A tryptophan on a short helix stands out at this site on a DUF3846 domain-containing protein, the target of the nanobody followed here.

Target sequence: MDFTIPITLNGITSERILQMKGILAEPGKAPVIASLPDSLWAIENRLGVPCEMIVLPRTPAVLFVGRYDGLIQPASRLNRKYRGRQLYGSILCYGWKGNNIQPMSKDVQTEMLDRLKGAEVEV

Starting nanobody: QVQLQESGGGLVQAGGSLRLSCAASGTISKDDNMGWYRQAPGKERELVAGIDSGGITTYADSVKGRFTISRDNAKNTVYLQMNSLKPEDTAVYYCAVRAFRLDPYGRMVSYWGQGTQVTVSS

Folding the sequences together gives this model.
Amino acid sequence: MDFTIPITLNGITSERILQMKGILAEPGKAPVIASLPDSLWAIENRLGVPCEMIVLPRTPAVLFVGRYDGLIQPASRLNRKYRGRQLYGSILCYGWKGNNIQPMSKDVQTEMLDRLKGAEVEV
Amino acid sequence: QVQLQESGGGLVQAGGSLRLSCAASGTISKDDNMGWYRQAPGKERELVAGIDSGGITTYADSVKGRFTISRDNAKNTVYLQMNSLKPEDTAVYYCAVRAFRLDPYGRMVSYWGQGTQVTVSS
Repeated sequence: MDFTIPITLNGITSERILQMKGILAEPGKAPVIASLPDSLWAIENRLGVPCEMIVLPRTPAVLFVGRYDGLIQPASRLNRKYRGRQLYGSILCYGWKGNNIQPMSKDVQTEMLDRLKGAEVEV
Repeated sequence: QVQLQESGGGLVQAGGSLRLSCAASGTISKDDNMGWYRQAPGKERELVAGIDSGGITTYADSVKGRFTISRDNAKNTVYLQMNSLKPEDTAVYYCAVRAFRLDPYGRMVSYWGQGTQVTVSS
């Protein structure tokens, strides 16, 4: 799932990493630091369905989740709730600034690991 | 506002090729992401291929090596070259422009075309 592009600088070939560190929260599991896709389409490819984002109001962070168009029974497992919304499948969390994803600072990372730890999945 | 018009769909035999085009009208930011989705009856819409503002492409595993996405920024047009088509590629294909922005209702800014049918016979 990692994407790289070779680039050549001064006769030296290297690969550009198409990932950034974020937080992965899978259903029924504690949140973990993970290397996550660094583009919208790669995020959607990872989620397997069109994505939706939840920009957090007081933390420079964003959640990406799969968008299930009102289906009676979503194909993925229930993960966590956020402000009354049931979130299904994987949750990908990134830093957020200026309408773009970015790596999280250490403080934001620690806060988001804690905030995602308390979420509970109902079956 | 952005309007998207797909073309190039149709009926083709397995192993054949089609080239889809999607022309966007209106103003598209250079930071907007263009891509192709597909939806077969009774299934969820899925990403096929996308190209971001920096030109980085992403493909679904099921189409890697067979499909190629490209973008002509001067024409605000995105293309999908589909080679070695299989019956399981049969679907309505939708062009999309999506952005890391929220609309006033808190939803991701997304523009969708009306879709073009691709049917691959065996």

All structures and effects on binding come from prediction, not laboratory measurement. Numbering is sequential along each chain, without an antibody scheme.

At the start, that tryptophan, target Trp41, touches all three binder CDRs and the framework. CDR3 also covers a hydrophobic patch around target Leu40, Met53 and Phe64.

## Candidate 1: R98I

With R98I, predicted affinity falls sharply. Arg98, in CDR3, forms a salt bridge with target Glu44 and a hydrogen bond to the backbone of target Cys51. Isoleucine rests against target Leu40 and Trp41 but can make neither bond, which probably explains the loss. The starting design remains the running best.

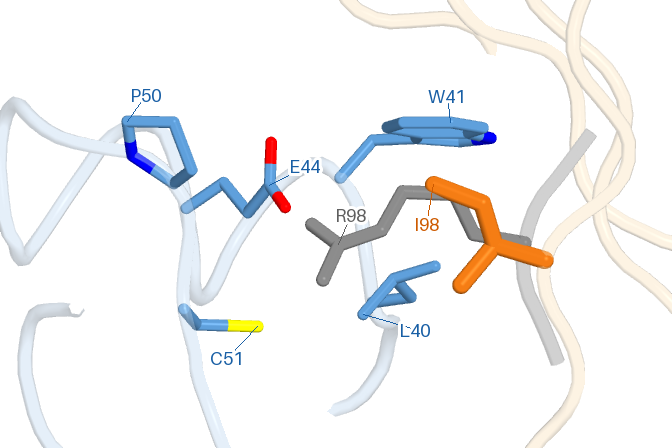
R98I near target Trp41, Glu44 and Cys51, with the old side chain gray, the new one orange and target residues blue. Each close-up shows one of several predicted models, with close polar atoms joined by dashes; some don't hold up in repeat predictions, and the text doesn't count them.

## Candidate 2: D52F+R101T

D52F+R101T underperforms badly in silico. In CDR2, Phe52 lies against target Trp41, which aspartate only grazed. In CDR3, Thr101 loses arginine's faint contact with target Asn99. The binder's Ile51 also loses a backbone hydrogen bond to Trp41. Neither change can be singled out, and both are dropped.

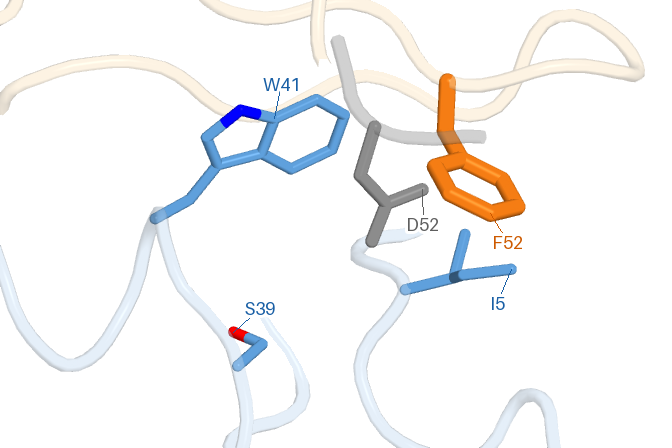
D52F beside target Ser39 and Trp41.

## Candidate 3: N33G+T58D

The modelled interface improves with N33G+T58D. Glycine in CDR1 gives up asparagine's packing against target Leu40 and Trp41. In CDR2, Asp58 keeps threonine's contact with Trp41 and adds hydrogen bonds to target Asn45 and the Ala42 backbone. Extra room or the new bonds could be responsible. Both changes enter the running best.

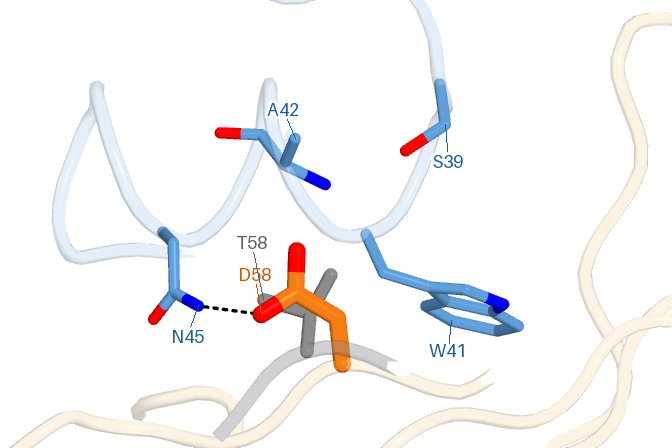
T58D with target Trp41, Ala42 and Asn45.

## Candidate 4: R98K

R98K is expected to hurt binding. Lysine preserves the salt bridge to target Glu44 but loses the Cys51 backbone bond and a contact with Leu40. Charge alone seems insufficient: arginine's branched tip can serve two partners at once. Arg98 stays.

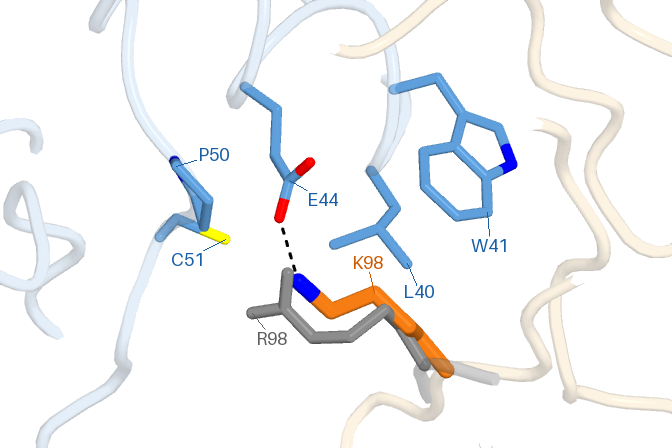
R98K among target Leu40, Glu44 and Cys51.

## Candidate 5: R101L

Predicted affinity drops with R101L. Leucine lies against target Asn99 just as arginine does, and the binder's Phe100 even gains a contact with target Met53. The contacts do not explain the decline. Arg101 is kept.

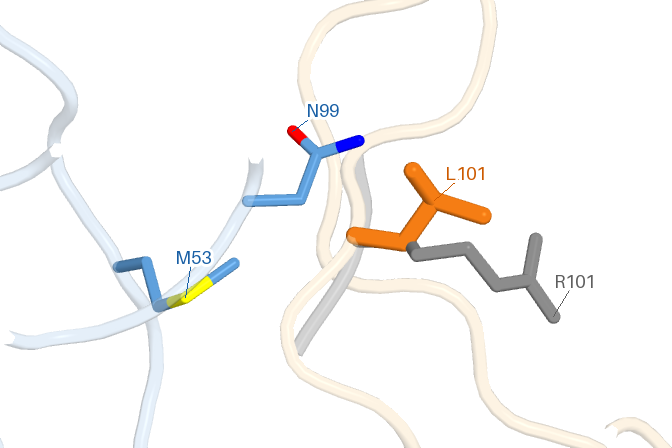
R101L near target Met53 and Asn99.

## Candidate 6: R98S

Under R98S the modelled interface deteriorates severely, and the nanobody can no longer be placed reliably. Serine is presumably too short to replace arginine's bonds to target Glu44 and Cys51 or its packing on Leu40 and Trp41. The change is discarded.

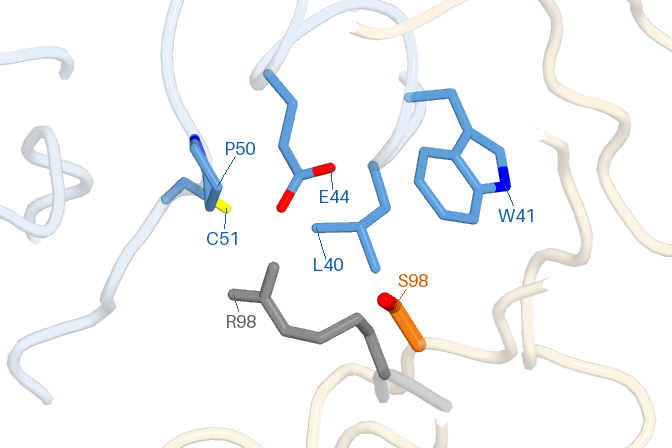
R98S with target Leu40, Trp41, Glu44 and Cys51.

## Candidate 7: F100M

F100M outperforms the running best in silico. In CDR3, Phe100 contacts target Leu40, Ile43, Phe64, Trp96 and Ile101; methionine keeps only Leu40 and Phe64. In the framework, however, the binder's Glu44 gains hydrogen bonds to target Gln73 and the Asp69 backbone, and its Arg45 forms a salt bridge with Asp69. A flexible side chain may let the whole nanobody settle better. Met100 is carried forward.

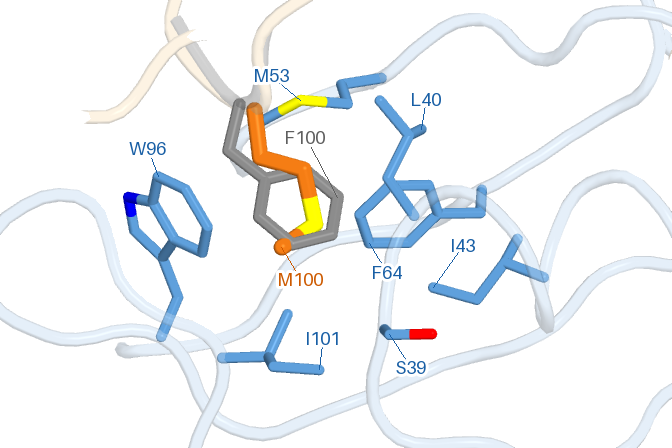
F100M among target Leu40, Ile43, Phe64, Trp96 and Ile101.

## Candidate 8: D58T

The reversion D58T leaves predicted affinity essentially unchanged. Threonine trades the hydrogen bonds to target Ala42 and Asn45 for packing on Asn45, and still touches Trp41. Those bonds therefore look dispensable in this background. The running best retains Asp58.

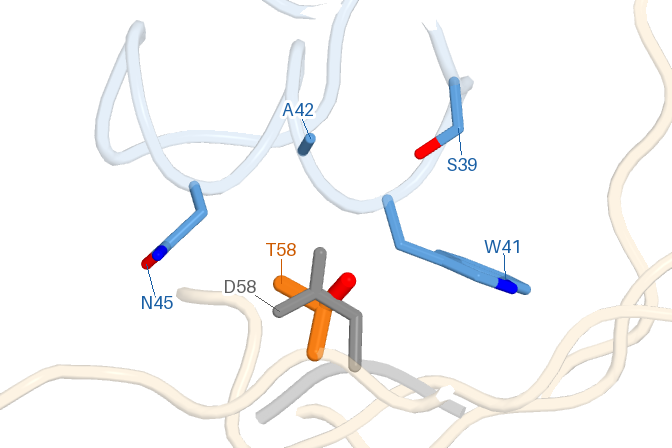
D58T beside target Trp41, Ala42 and Asn45.

## Candidate 9: I51T

I51T is expected to help. Either side chain at this CDR2 position only brushes target Trp41, so the effect is probably indirect. The binder's Gln39 gains a hydrogen bond to target Asp69 as its Arg45 loses the salt bridge there, and its Leu102 gains a backbone hydrogen bond to target Asn99. Thr51 joins the running best.

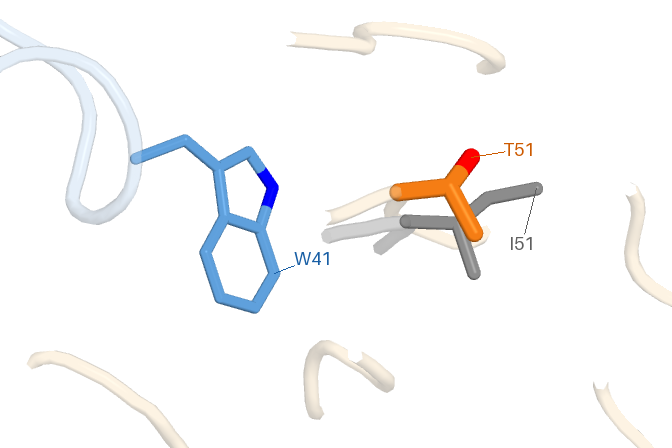
I51T next to target Trp41.

## Candidate 10: G33D+R101N

G33D+R101N sends predicted affinity steeply down, leaving no trustworthy binding position. Gly33 sat at the edge of target Trp41, while Arg101 lightly touched target Met53, Trp96 and Asn99. A carboxylate may be unwelcome beside the tryptophan, but the two effects cannot be separated. Neither change is kept.

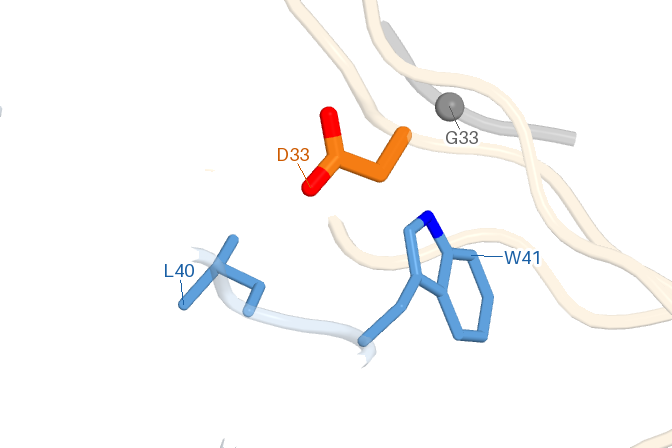
G33D near target Leu40 and Trp41.

## Candidate 11: G35A+G50K

The modelled interface deteriorates greatly with G35A+G50K. Both glycines, in CDR1 and CDR2 respectively, border target Trp41. Ala35 still hardly meets it, whereas Lys50 presses against it. The nanobody shifts, and its Tyr37 loses target Glu44 and Pro50. The added bulk plausibly takes space the tryptophan needs, so both glycines stay.

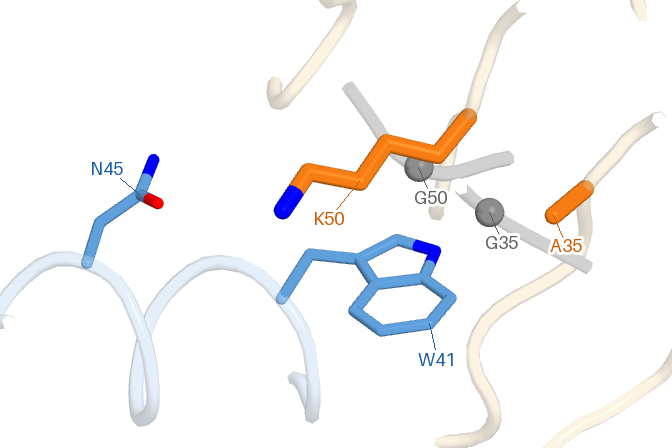
G35A+G50K around target Trp41 and Asn45.

## Candidate 12: M100F+L102F

M100F+L102F falls far behind the running best in silico. Phe100 reaches target Trp96 but gives up Ser39 and Ile101. Further along CDR3, Phe102 keeps leucine's contact with target Val55 and adds Met53, but loses the backbone bond to Asn99. Both framework hydrogen bonds to target Asp69 disappear. Two rings may crowd this patch, and the pair is dropped.

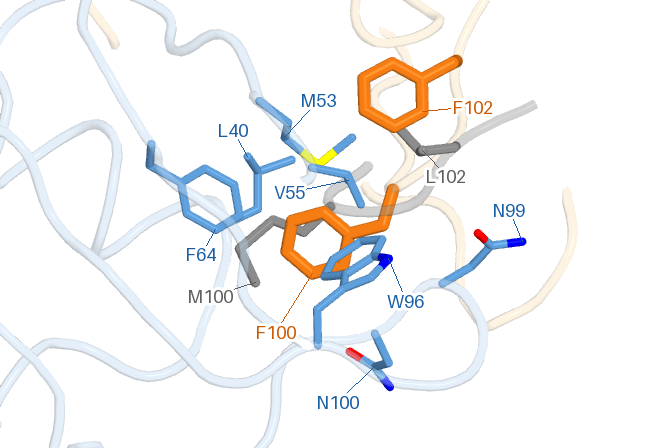
M100F+L102F with target Leu40, Met53, Val55, Phe64 and Trp96.

## Candidate 13: L102F

L102F alone is expected to hurt binding severely. The nanobody moves: Phe102 leaves target Val55 and Asn99 to lie against Ile7 and Met53, with a backbone hydrogen bond to Ile5. The framework bonds to target Asp69 break. This ring is thus enough for a large predicted loss, perhaps because it fits leucine's space poorly. Leu102 stays.

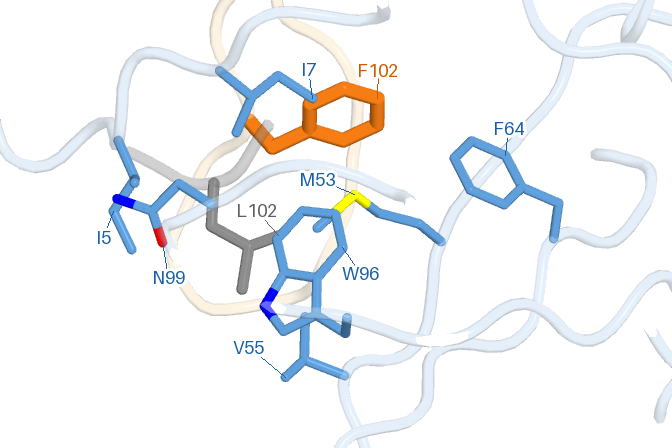
L102F among target Ile5, Ile7, Met53 and Val55.

## Candidate 14: G33L

G33L underperforms in silico. Leucine fills in against target Leu40 and Trp41, much as the original asparagine did. Meanwhile the binder's Tyr59 loses its backbone bond to target Asn45, and its Glu44 loses the bond to target Asp69. Bulk here may hold the nanobody slightly out of place. Gly33 is retained.

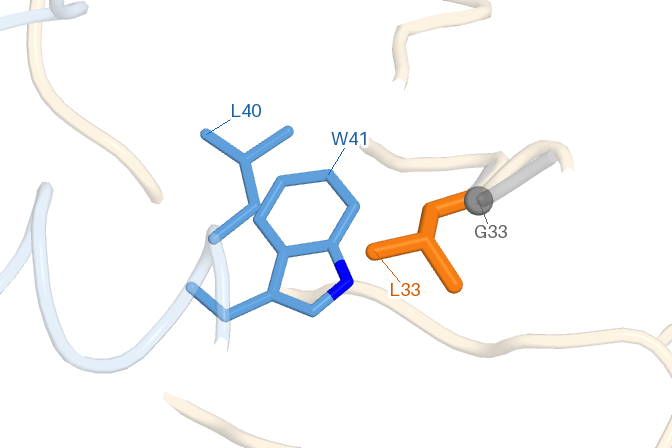
G33L against target Leu40 and Trp41.

## Candidate 15: L102E

Predicted affinity falls with L102E. Glutamate lies on target Met53 and Val55, a hydrophobic setting that probably suits a charge poorly. The backbone bond to target Asn99 goes, as do framework bonds to target Asp69 and Gln73. The change is not kept.

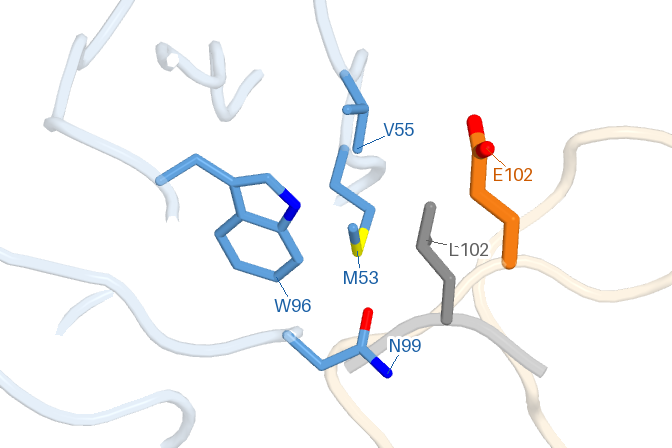
L102E beside target Met53, Val55 and Asn99.

## What the target wants

The best design overall is candidate 9, carrying N33G+I51T+T58D+F100M. It far outperforms the starting nanobody in silico, and its interface is predicted with confidence.

Final sequence: QVQLQESGGGLVQAGGSLRLSCAASGTISKDDGMGWYRQAPGKERELVAGTDSGGITDYADSVKGRFTISRDNAKNTVYLQMNSLKPEDTAVYYCAVRAMRLDPYGRMVSYWGQGTQVTVSS

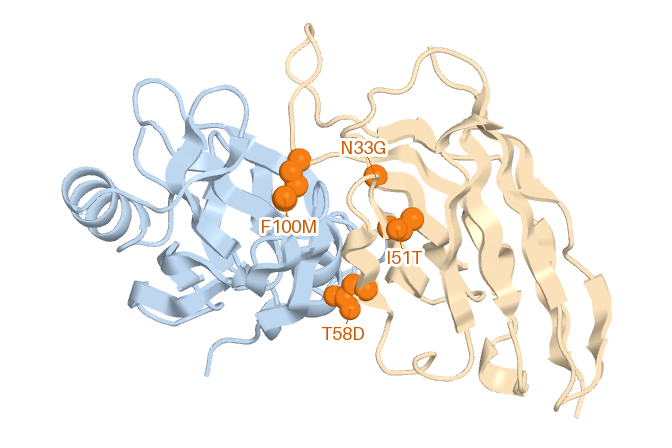
The final complex, with the target pale blue, the binder pale orange and side chains that differ from the start as orange spheres.

The predictions favor arginine at binder position 98, where it bonds to both target Glu44 and the Cys51 backbone. On the hydrophobic patch they favor flexible, nonaromatic side chains: Met100 against target Leu40 and Phe64, and Leu102 against Val55. Binder Met108, never varied, covers the neighboring strand.

Around target Trp41, the models prefer room, with glycine at binder position 33 and probably at 35 and 50, which were only changed together. Position 58 accepts aspartate or threonine, while Thr51 and Arg101 are favored without a clear direct contact to explain it. The framework also carries part of the interface: binder Tyr37 bonds to target Glu44, and binder Gln39 and Glu44 reach the target's loop around Asp69.

The predictions argue against replacing Arg98, crowding the tryptophan, placing a ring or negative charge at 102, and gaining local packing at the cost of those framework hydrogen bonds.